# Designing a nanobody against an ABM domain-containing protein from Erysipelotrichales

Target sequence: MYIVLVKNKVNQSKKTEYMRDSQLFAEEMKEVAGCKDTYVLTSADYEDVIVNVEVWESKYVYEQYDGHVFLKYKEKLKSNFISNTIETYTL

Starting nanobody, numbered sequentially rather than by an antibody scheme: QVQLVESGGGLVQPGRSLRLSCAASGYNLNVRNTAWYRQAPGKQRELVASINLYGSLNYADSVKGRFTISRDNGKNTVYLQMNSLKPEDTAVYYCNVNDPLYWGQGTQVTVSS

The two are predicted to dock like this:
């Protein structure tokens, strides 16, 4: 399995709105072929950090994914977003 | 198979311009974070410019105002426009993506009179 963590720093005043849109994004991601599961996490230590977790069948399947769900939500998520870092893991 | 292919490097005089290209295959740059790094002989590889998945830009202080990163999603290509080149910009320039981590082969830029 291939696990992708997208750690998003968000505008704290818009955190509730970002969480709602991120949850919708994450639910639709579960319908993508080869995306086995998703989670939206809040940081235990930082109020302005939200983490999107994607669990993929493989690195290859993740790499071939065209990003169509992200493109659908991009503008809504962008408006409340400051920056991110992305980390990847294998099981 | 993912490939990143840089081009556009060369030998130029100080004050001139070059445009580097990074063409991707097997990987969609539109929805990923992409960056240019450089490495001069005997130096550590350093970040030059980045464009994130939302289109937000970041630059090293040494290149701000002179270099511009951009992305052409229709061509699946990221560019680095390098203006007012200086001898200290001499390096191998690498295209990078970080999810998963891939590097291009590098393109040599030499700024010399």
């Amino acid at each position: 399995m291939y696990i992708v963590l997208v750690k998003n720093k968000v505008n704290q005043s818009k955190k509730t709105e970002y969480m709602r849109d991120s949850q919708l994004f994450a639910e639709e991601m579960k319908e993508v072929a080869g995306c086995k599961d998703t989670y939206v996490l809040t940081s235990a230590d930082y109020e302005d950090v939200i983490v999107n977790v994607e669990v993929w069948e493989s690195k290859y399947v993740y790499e071939q994914y065209d990003g169509h769900v992200f493109l659908k939500y991009k503008e809504k998520l962008k408006s409340n977003f400051i920056s991110n870092t992305i980390e990847t893991y294998t099981l | 198979q993912v490939q990143l292919v840089e081009s556009g490097g060369g030998l130029v005089q100080p004050g001139r311009s070059l445009r580097l290209s990074c063409a991707a295959s097997g990987y969609n740059l539109n929805v990923r974070n992409t960056a240019w790094y450089r490495q001069a002989p005997g130096k550590q590889r350093e970040l030059v410019a980045s464009i994130n998945l939302y289109g937000s830009l970041n630059y090293a202080d040494s290149v701000k105002g002179r270099f511009t990163i951009s992305r052409d999603n229709g061509k699946n290509t990221v560019y680095l426009q390098m203006n007012s080149l200086k001898p200290e910009d001499t390096a191998v320039y690498y295209c990078n993506v970080n999810d998963p981590l891939y590097w291009g082969q590098g393109t040599q830029v030499t700024v010399s009179s």

Every structure and outcome here is a model's prediction, and none has been checked by experiment.

## Step 1: Leu53Tyr + Tyr54Asp + Pro100Thr + Tyr102Glu

The starting design is our template. In its CDR2, Leu53 rests on target Phe70, while Tyr54 lies against target Phe70, Lys74, Leu77, Lys78 and Phe81, its backbone hydrogen-bonding to Lys78. In CDR3, Pro100 touches target Lys59 and Glu63, and Tyr102 hydrogen-bonds to Glu63. If all four were changed, would predicted binding suffer?

Result: Yes, it would. No reliable pose emerges. Burying aspartate among greasy side chains and putting glutamate beside target Glu63 are both plausible liabilities, but neither is tested alone.

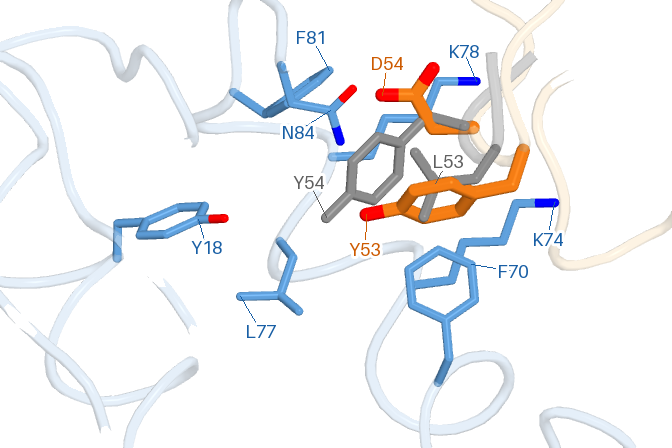
Tyr54Asp and Leu53Tyr overlaid on the template's pose near target Phe70, Lys74 and Phe81, with old side chains gray, new ones orange and target residues blue. Each close-up shows one of several predicted models, with close polar atoms joined by dashes; the text counts only contacts that most of the models share.

## Step 2: Leu53Phe

Binder Leu53 leans on the ring of target Phe70. Is Leu53Phe predicted to be a gain-of-affinity substitution?

Result: No, it reduces predicted affinity, and the model cannot place the binder with confidence. Aromatic rings often pair well, but this spot may lack room for another.

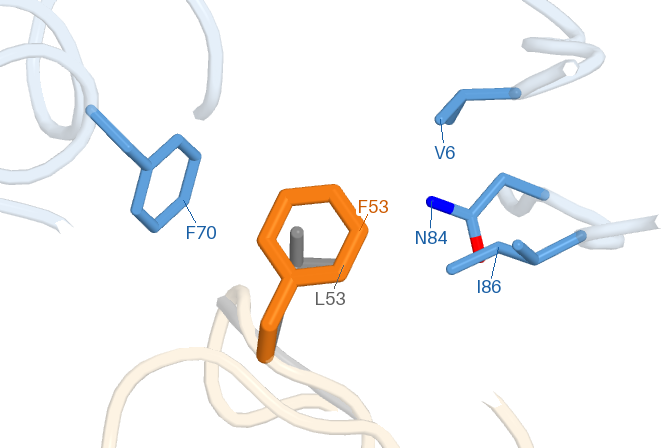
Leu53Phe overlaid on the template's pose, with target Val6, Phe70, Asn84 and Ile86.

## Step 3: Asn30Tyr + Val31Trp + Arg32Trp + Leu53Phe

In CDR1, Asn30 grazes target Leu71, Val31 sits against target Gly67, Phe70 and Leu71, and Arg32 lies on target Tyr62 and hydrogen-bonds to its backbone. Leu53 meets target Phe70. Does making all four aromatic cost us any predicted binding?

Result: Yes, predicted binding falls, again without a trustworthy pose. Crowding is plausible, but Leu53Phe already does this alone, so we learn little about the CDR1 changes.

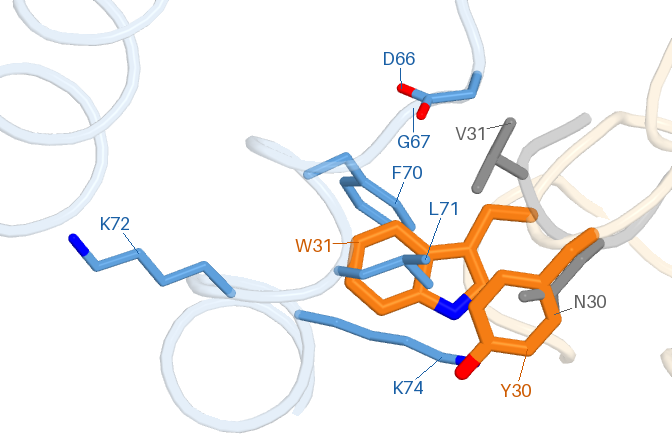
Val31Trp and Asn30Tyr overlaid on the template's pose, near target Gly67, Phe70 and Leu71.

## Step 4: Tyr54Leu

Binder Tyr54 spans the target patch formed by Phe70, Lys74, Leu77, Lys78 and Phe81. If it became leucine, would modelled binding suffer?

Result: Yes, it would, and the pose becomes uncertain. Leucine keeps the hydrophobic character but covers less surface, which this template may be unable to spare.

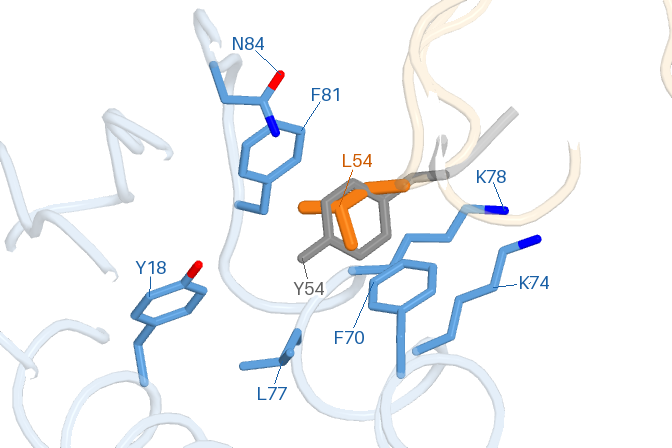
Tyr54Leu beside target Phe70, Lys74, Leu77, Lys78 and Phe81.

## Step 5: Gly55Asp

Binder Gly55, in CDR2, has no lasting contact with the target. Is Gly55Asp expected to raise affinity?

Result: Yes, predicted affinity improves, and this becomes the template. Asp55 forms a salt bridge with target Lys74. The likely benefit is that it pairs with a charge at the rim of the hydrophobic patch without sacrificing an existing side chain.

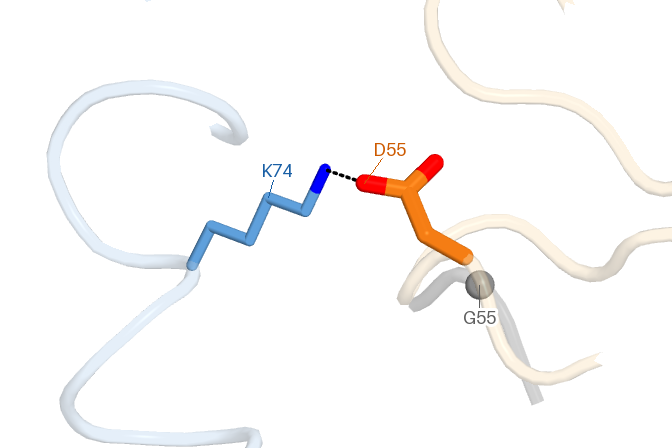
Gly55Asp with target Lys74.

## Step 6: Tyr54Leu

Now beside Asp55, binder Tyr54 still covers the same patch and bonds through its backbone to target Lys78. Does leucine cost us any computed binding here?

Result: No real cost; computed binding holds about level, and the template keeps tyrosine. Leu54 gives up target Leu77 and the backbone bond, but binder Asp55 gains a salt bridge to target Lys78 and binder Asn52 settles against target Phe81. These neighbors may make up the difference.

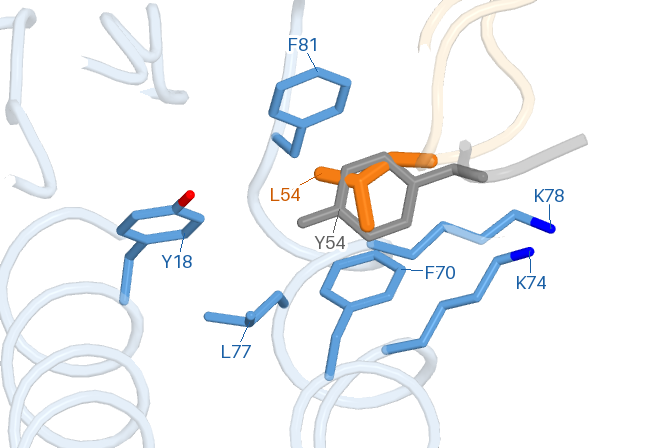
Tyr54Leu among target Phe70, Lys74, Leu77, Lys78 and Phe81.

## Step 7: Asp99Asn

In CDR3, Asp99 hydrogen-bonds to target Tyr62 and touches target Ile86. If it became neutral asparagine, would predicted binding suffer?

Result: No, it would actually improve, and Asn99 joins the template. The new residue holds no consistent contact. Instead, binder Tyr27 takes up packing and hydrogen bonding with target Tyr62, and binder Val2 meets target Glu63, while binder Gly26 and Arg32 lose their bonds. Removing a charge near hydrophobic Ile86 may help, though the contacts offer no clear explanation.

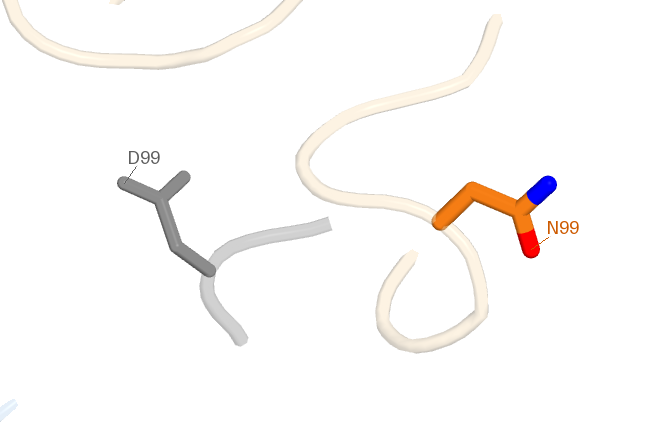
Asp99Asn with the old binder overlaid on the new pose, and no target residue near enough to draw.

## Step 8: Gly26Ser + Asn30Val + Asn52Tyr + Leu53Val

Binder Gly26 brushes target Glu63 and Gln64, Asn30 brushes target Leu71 and Lys74, and Asn52 just reaches target Phe81. Binder Leu53 now rests on both Phe70 and Phe81. Is this combination a predicted gain in affinity?

Result: No, predicted affinity drops sharply. Val30 packs against target Leu71 and Tyr52 against target Phe81 and Ser83, but Val53 loses Phe81 and binder Tyr27 leaves target Tyr62. The added packing may not repay those losses, and no single change can be blamed.

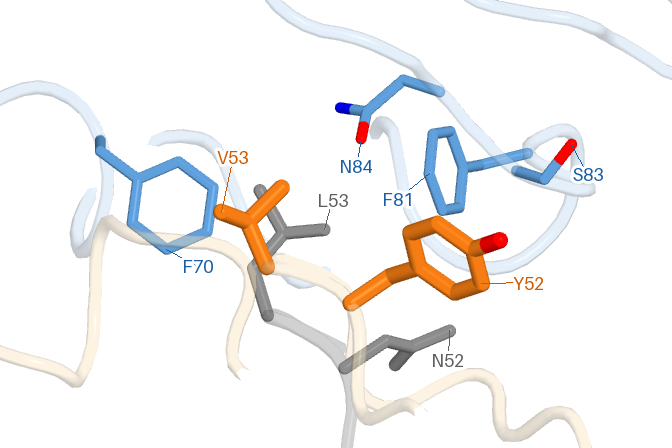
Leu53Val and Asn52Tyr with target Phe70, Phe81, Ser83 and Asn84.

## Step 9: Asn28Tyr + Arg32Phe + Asn33Gln + Tyr54Phe

Binder Asn28 hydrogen-bonds to the backbone of target Asp66, and Asn33 to target Asn84. Binder Arg32 skims target Tyr62 and Tyr65, while Tyr54 occupies its usual patch. Do these changes cost us predicted binding?

Result: Yes, the model expects weaker binding. Phe54 preserves the tyrosine's contacts, and Tyr28 and Phe32 find packing partners, but both asparagine hydrogen bonds disappear. Their loss is a reasonable suspect: even glutamine, just one carbon longer, fails to engage the target from position 33.

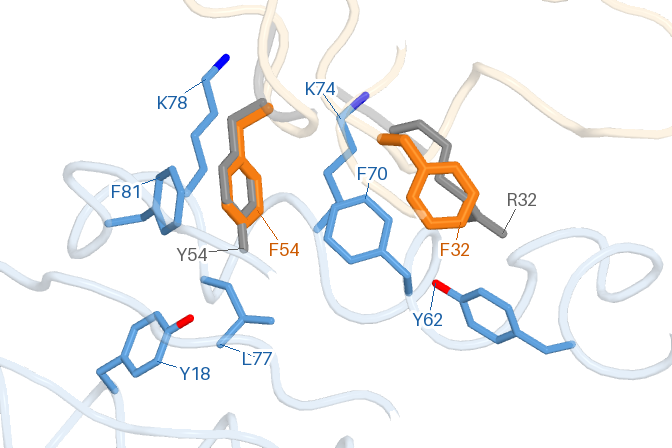
Tyr54Phe and Arg32Phe with target Tyr62, Phe70, Lys74 and Phe81.

## Step 10: Tyr54Leu

The template now carries both Asp55 and Asn99, and Tyr54 retains its packing and its backbone bond to target Lys78. If leucine replaced it here, would computed binding suffer?

Result: Yes, it would. Leu54 touches the same target residues, but the backbone bond goes, and binder Leu53 slips off target Phe81. Step 6 loses that bond without penalty, so the value of leucine seems to depend on how the surrounding loop sits.

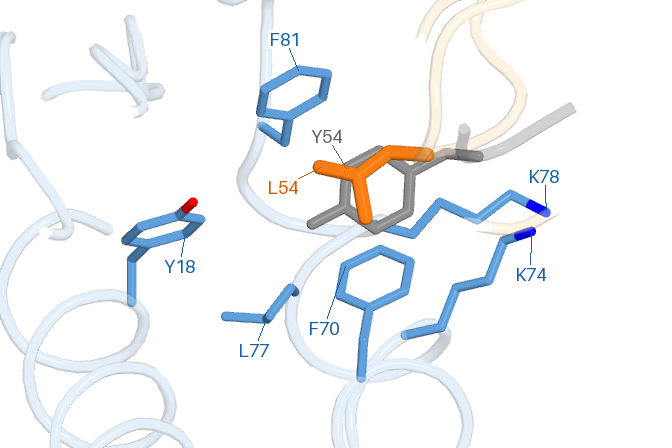
Tyr54Leu with target Phe70, Lys74, Leu77, Lys78 and Phe81.

## Step 11: Leu53Phe + Tyr54Leu + Asn98Asp + Pro100Ser

Binder Leu53 and Tyr54 share target Phe70 and Phe81. In CDR3, Asn98 lies against target Ile86, which Pro100 only grazes. Does the model see a gain of affinity in this set?

Result: No, modelled affinity declines. The pose shifts, with Phe53 reaching target Val6, Asn84 and Ile86, and Leu54 keeping only Phe70 and Phe81. Asp98 and Ser100 offer little contact, and binder Asn33 loses its bond to target Asn84. The larger ring may displace its neighbors, though the changes cannot be separated.

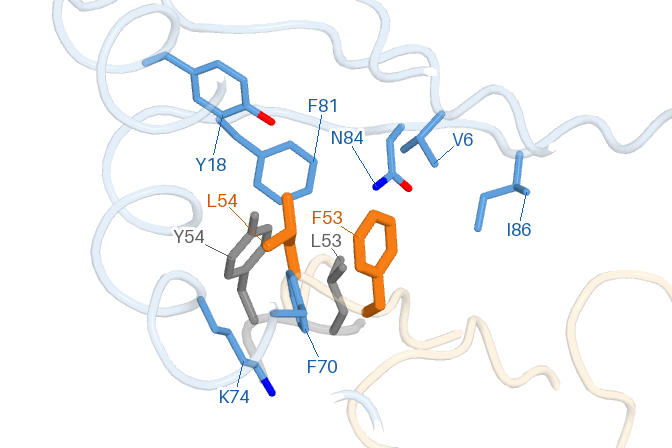
Tyr54Leu and Leu53Phe with target Val6, Phe70, Phe81, Asn84 and Ile86.

## Step 12: Leu53Phe

In the present template, Leu53 contacts target Phe70 and Phe81. Does phenylalanine alone cost us any expected binding?

Result: Yes, the predicted loss is large. Phe53 trades target Phe81 for Val6, Asn84 and Ile86, while binder Tyr54 loses target Lys74 and binder Tyr27 loses target Tyr62. As in step 2, the ring may be too bulky, finding partners at the expense of the wider fit.

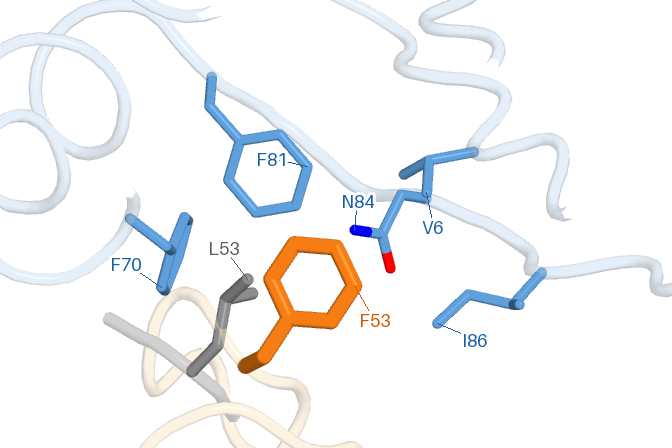
Leu53Phe with target Val6, Phe70, Phe81, Asn84 and Ile86.

## Step 13: Val31Ile + Leu53Asn + Tyr54Leu + Ser56Thr

Binder Val31 touches target Gly67, Phe70 and Leu71. Leu53 and Tyr54 cover the patch around target Phe70 and Phe81, and Ser56 has no stable partner. If all four were changed, would predicted binding suffer?

Result: No, it would improve, and all four enter the template. In a shifted pose, Ile31 packs against target Tyr62, Tyr65 and Phe70. Asn53 keeps Phe70 and hydrogen-bonds to target Asn84, Leu54 covers target Phe70, Lys74, Leu77 and Phe81, and Thr56 bonds to the backbone of target Ile82. Binder Gly26 and Asn30 gain hydrogen bonds too, although binder Tyr27 leaves target Tyr62.

Polar partners for the target's strand may account for the gain, but the credit belongs to the group. Tyr54Leu never helps on its own.

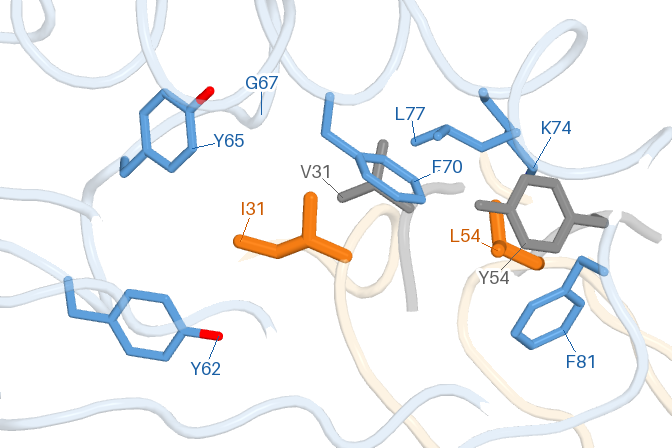
Tyr54Leu and Val31Ile with target Tyr62, Tyr65, Phe70, Leu77 and Phe81.

## Step 14: Asn28Lys + Ile31Lys + Asn52Leu + Tyr102Asp

Binder Asn28 hydrogen-bonds to the backbone of target Asp66, Asn52 to target Asn84, and Tyr102 to target Glu63. Binder Ile31 nestles among the target's aromatic rings. Are these changes predicted to increase affinity?

Result: No, they reduce it. Lys28 and Leu52 still touch the target, Asp102 does not, and all three lose their hydrogen bonds. Lys31 bonds to target Tyr62 but brings a charge into aromatic surroundings. Either effect could contribute, as could repulsion now that binder Asp55 lies near target Glu75.

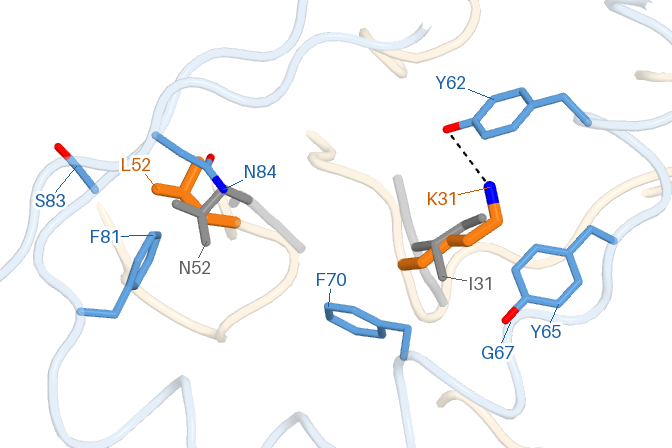
Ile31Lys and Asn52Leu with target Tyr62, Tyr65, Phe70, Phe81 and Asn84.

## Step 15: Thr56Asp

Binder Thr56 hydrogen-bonds to the backbone of target Ile82. Does aspartate here cost us any modelled binding?

Result: Yes, modelled binding weakens. Asp56 loses the bond and lies against target Phe81. Unlike its neighbor Asp55, it finds no lysine partner, so its charge is probably a burden.

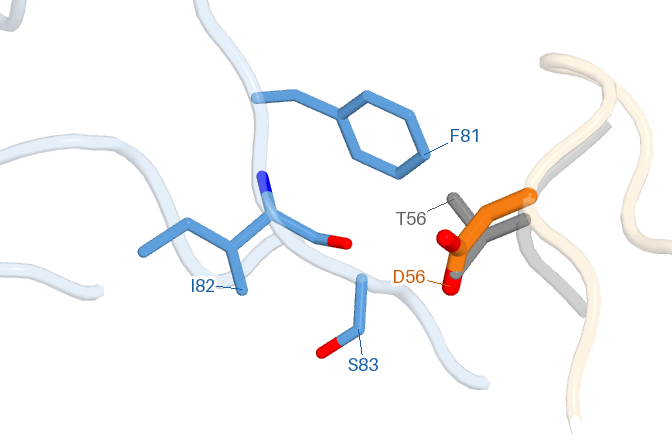
Thr56Asp with target Phe81, Ile82 and Ser83.

## Step 16: Asn33Gly

Binder Asn33 hydrogen-bonds to target Asn84 and rests on target Ile86. If its side chain were removed, would predicted binding suffer?

Result: Yes, severely. Gly33 keeps neither contact, and binder Asn30 lets go of target Asp66 and Leu71. Together with Gln33 in step 9, this suggests that asparagine has the length needed to reach the strand neatly. Glycine may also loosen the loop.

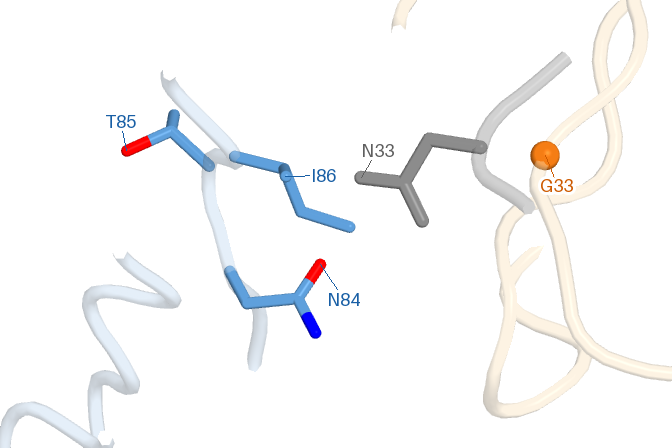
Asn33Gly with target Asn84, Thr85 and Ile86.

## Step 17: Arg32Tyr

Binder Arg32 now hydrogen-bonds to the backbone of target Glu63. Is Arg32Tyr a gain-of-affinity substitution in the model?

Result: No, computed affinity falls steeply. Tyr32 packs against target Tyr62, but the backbone bond is gone, binder Ile31 loses Tyr62, and binder Gly26 and Asn30 lose their bonds to target Gln64 and Asp66. The ring seems to unsettle CDR1, and the earlier sets containing Trp32 or Phe32 also fare poorly.

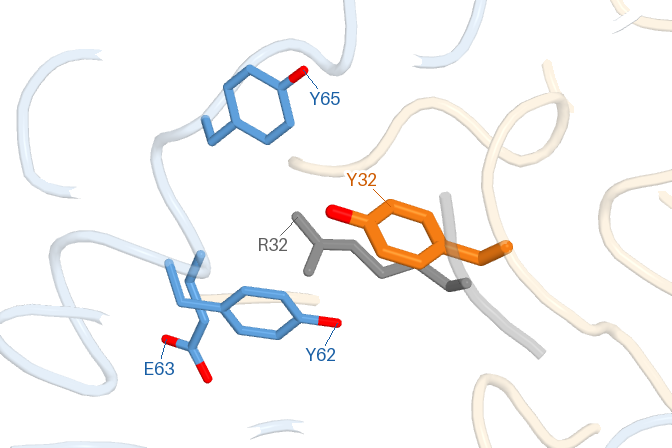
Arg32Tyr with target Tyr62, Glu63 and Tyr65.

## Step 18: Tyr27Arg

Binder Tyr27 lies against target Glu63. Does positively charged arginine cost us any predicted binding?

Result: Yes, predicted binding drops greatly, and no dependable pose remains. A salt bridge looks possible on paper, but the ring may matter more, perhaps by supporting the shape of CDR1. Without a pose, the cause stays uncertain.

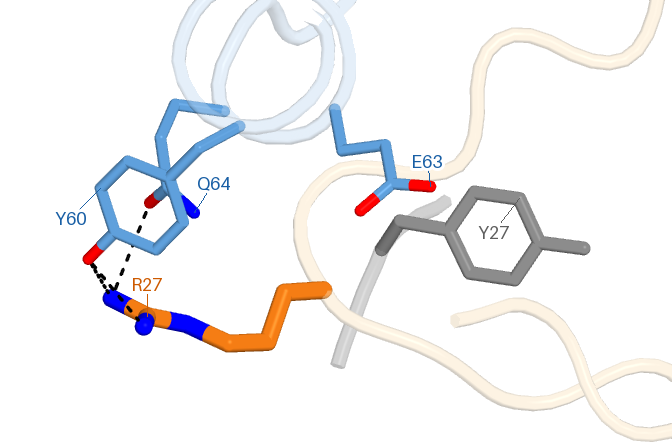
Tyr27Arg with target Tyr60, Glu63 and Gln64.

## The final design

The best design is the template from step 13, carrying Val31Ile + Leu53Asn + Tyr54Leu + Gly55Asp + Ser56Thr + Asp99Asn. It is predicted to bind far better than the start, with moderate confidence in its interface.

Final sequence: QVQLVESGGGLVQPGRSLRLSCAASGYNLNIRNTAWYRQAPGKQRELVASINNLDTLNYADSVKGRFTISRDNGKNTVYLQMNSLKPEDTAVYYCNVNNPLYWGQGTQVTVSS

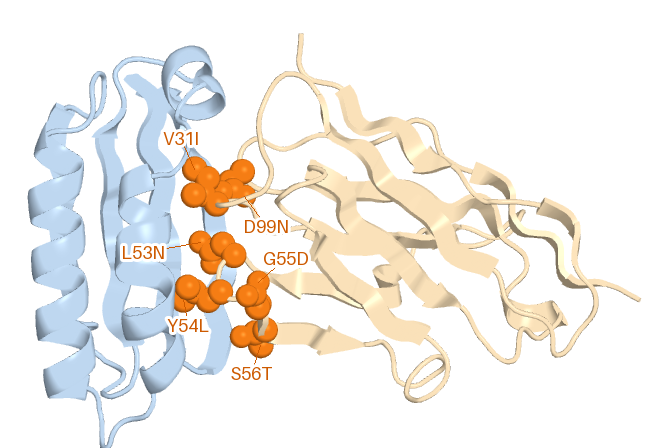
The whole final complex, with the target pale blue, the binder pale orange and side chains that differ from the start as orange spheres.

## What this target wants from a binder

The predictions favor hydrophobic packing ringed by well-placed polar groups. Binder Ile31 meets target Tyr62, Tyr65 and Phe70, while a sizable nonpolar side chain at binder position 54 covers target Phe70, Leu77 and Phe81. Tyrosine serves there in the earlier templates, and leucine in the rearranged final loop. Next door, an acid at position 55 pairs with target Lys74 and Lys78.

Along the target's strand, the model favors compact, neutral hydrogen-bonding residues: binder Asn33, Asn52 and Asn53 for target Asn84, and binder Thr56 for the backbone of target Ile82. Across the interface, binder Tyr27, Arg32 and Tyr102 engage target Glu63, and binder Asn28 and Asn30 hold the backbone of target Asp66. Neutral Asn99 is preferred to aspartate and, in the final pose, contacts target Tyr62 and Ile86.

The predictions argue against aromatic rings at binder positions 32 and 53, an acid at 56, arginine at 27, and stripping the side chain from 33. They also favor rechecking a change whenever the template moves on, since the same substitution can fare differently among new neighbors.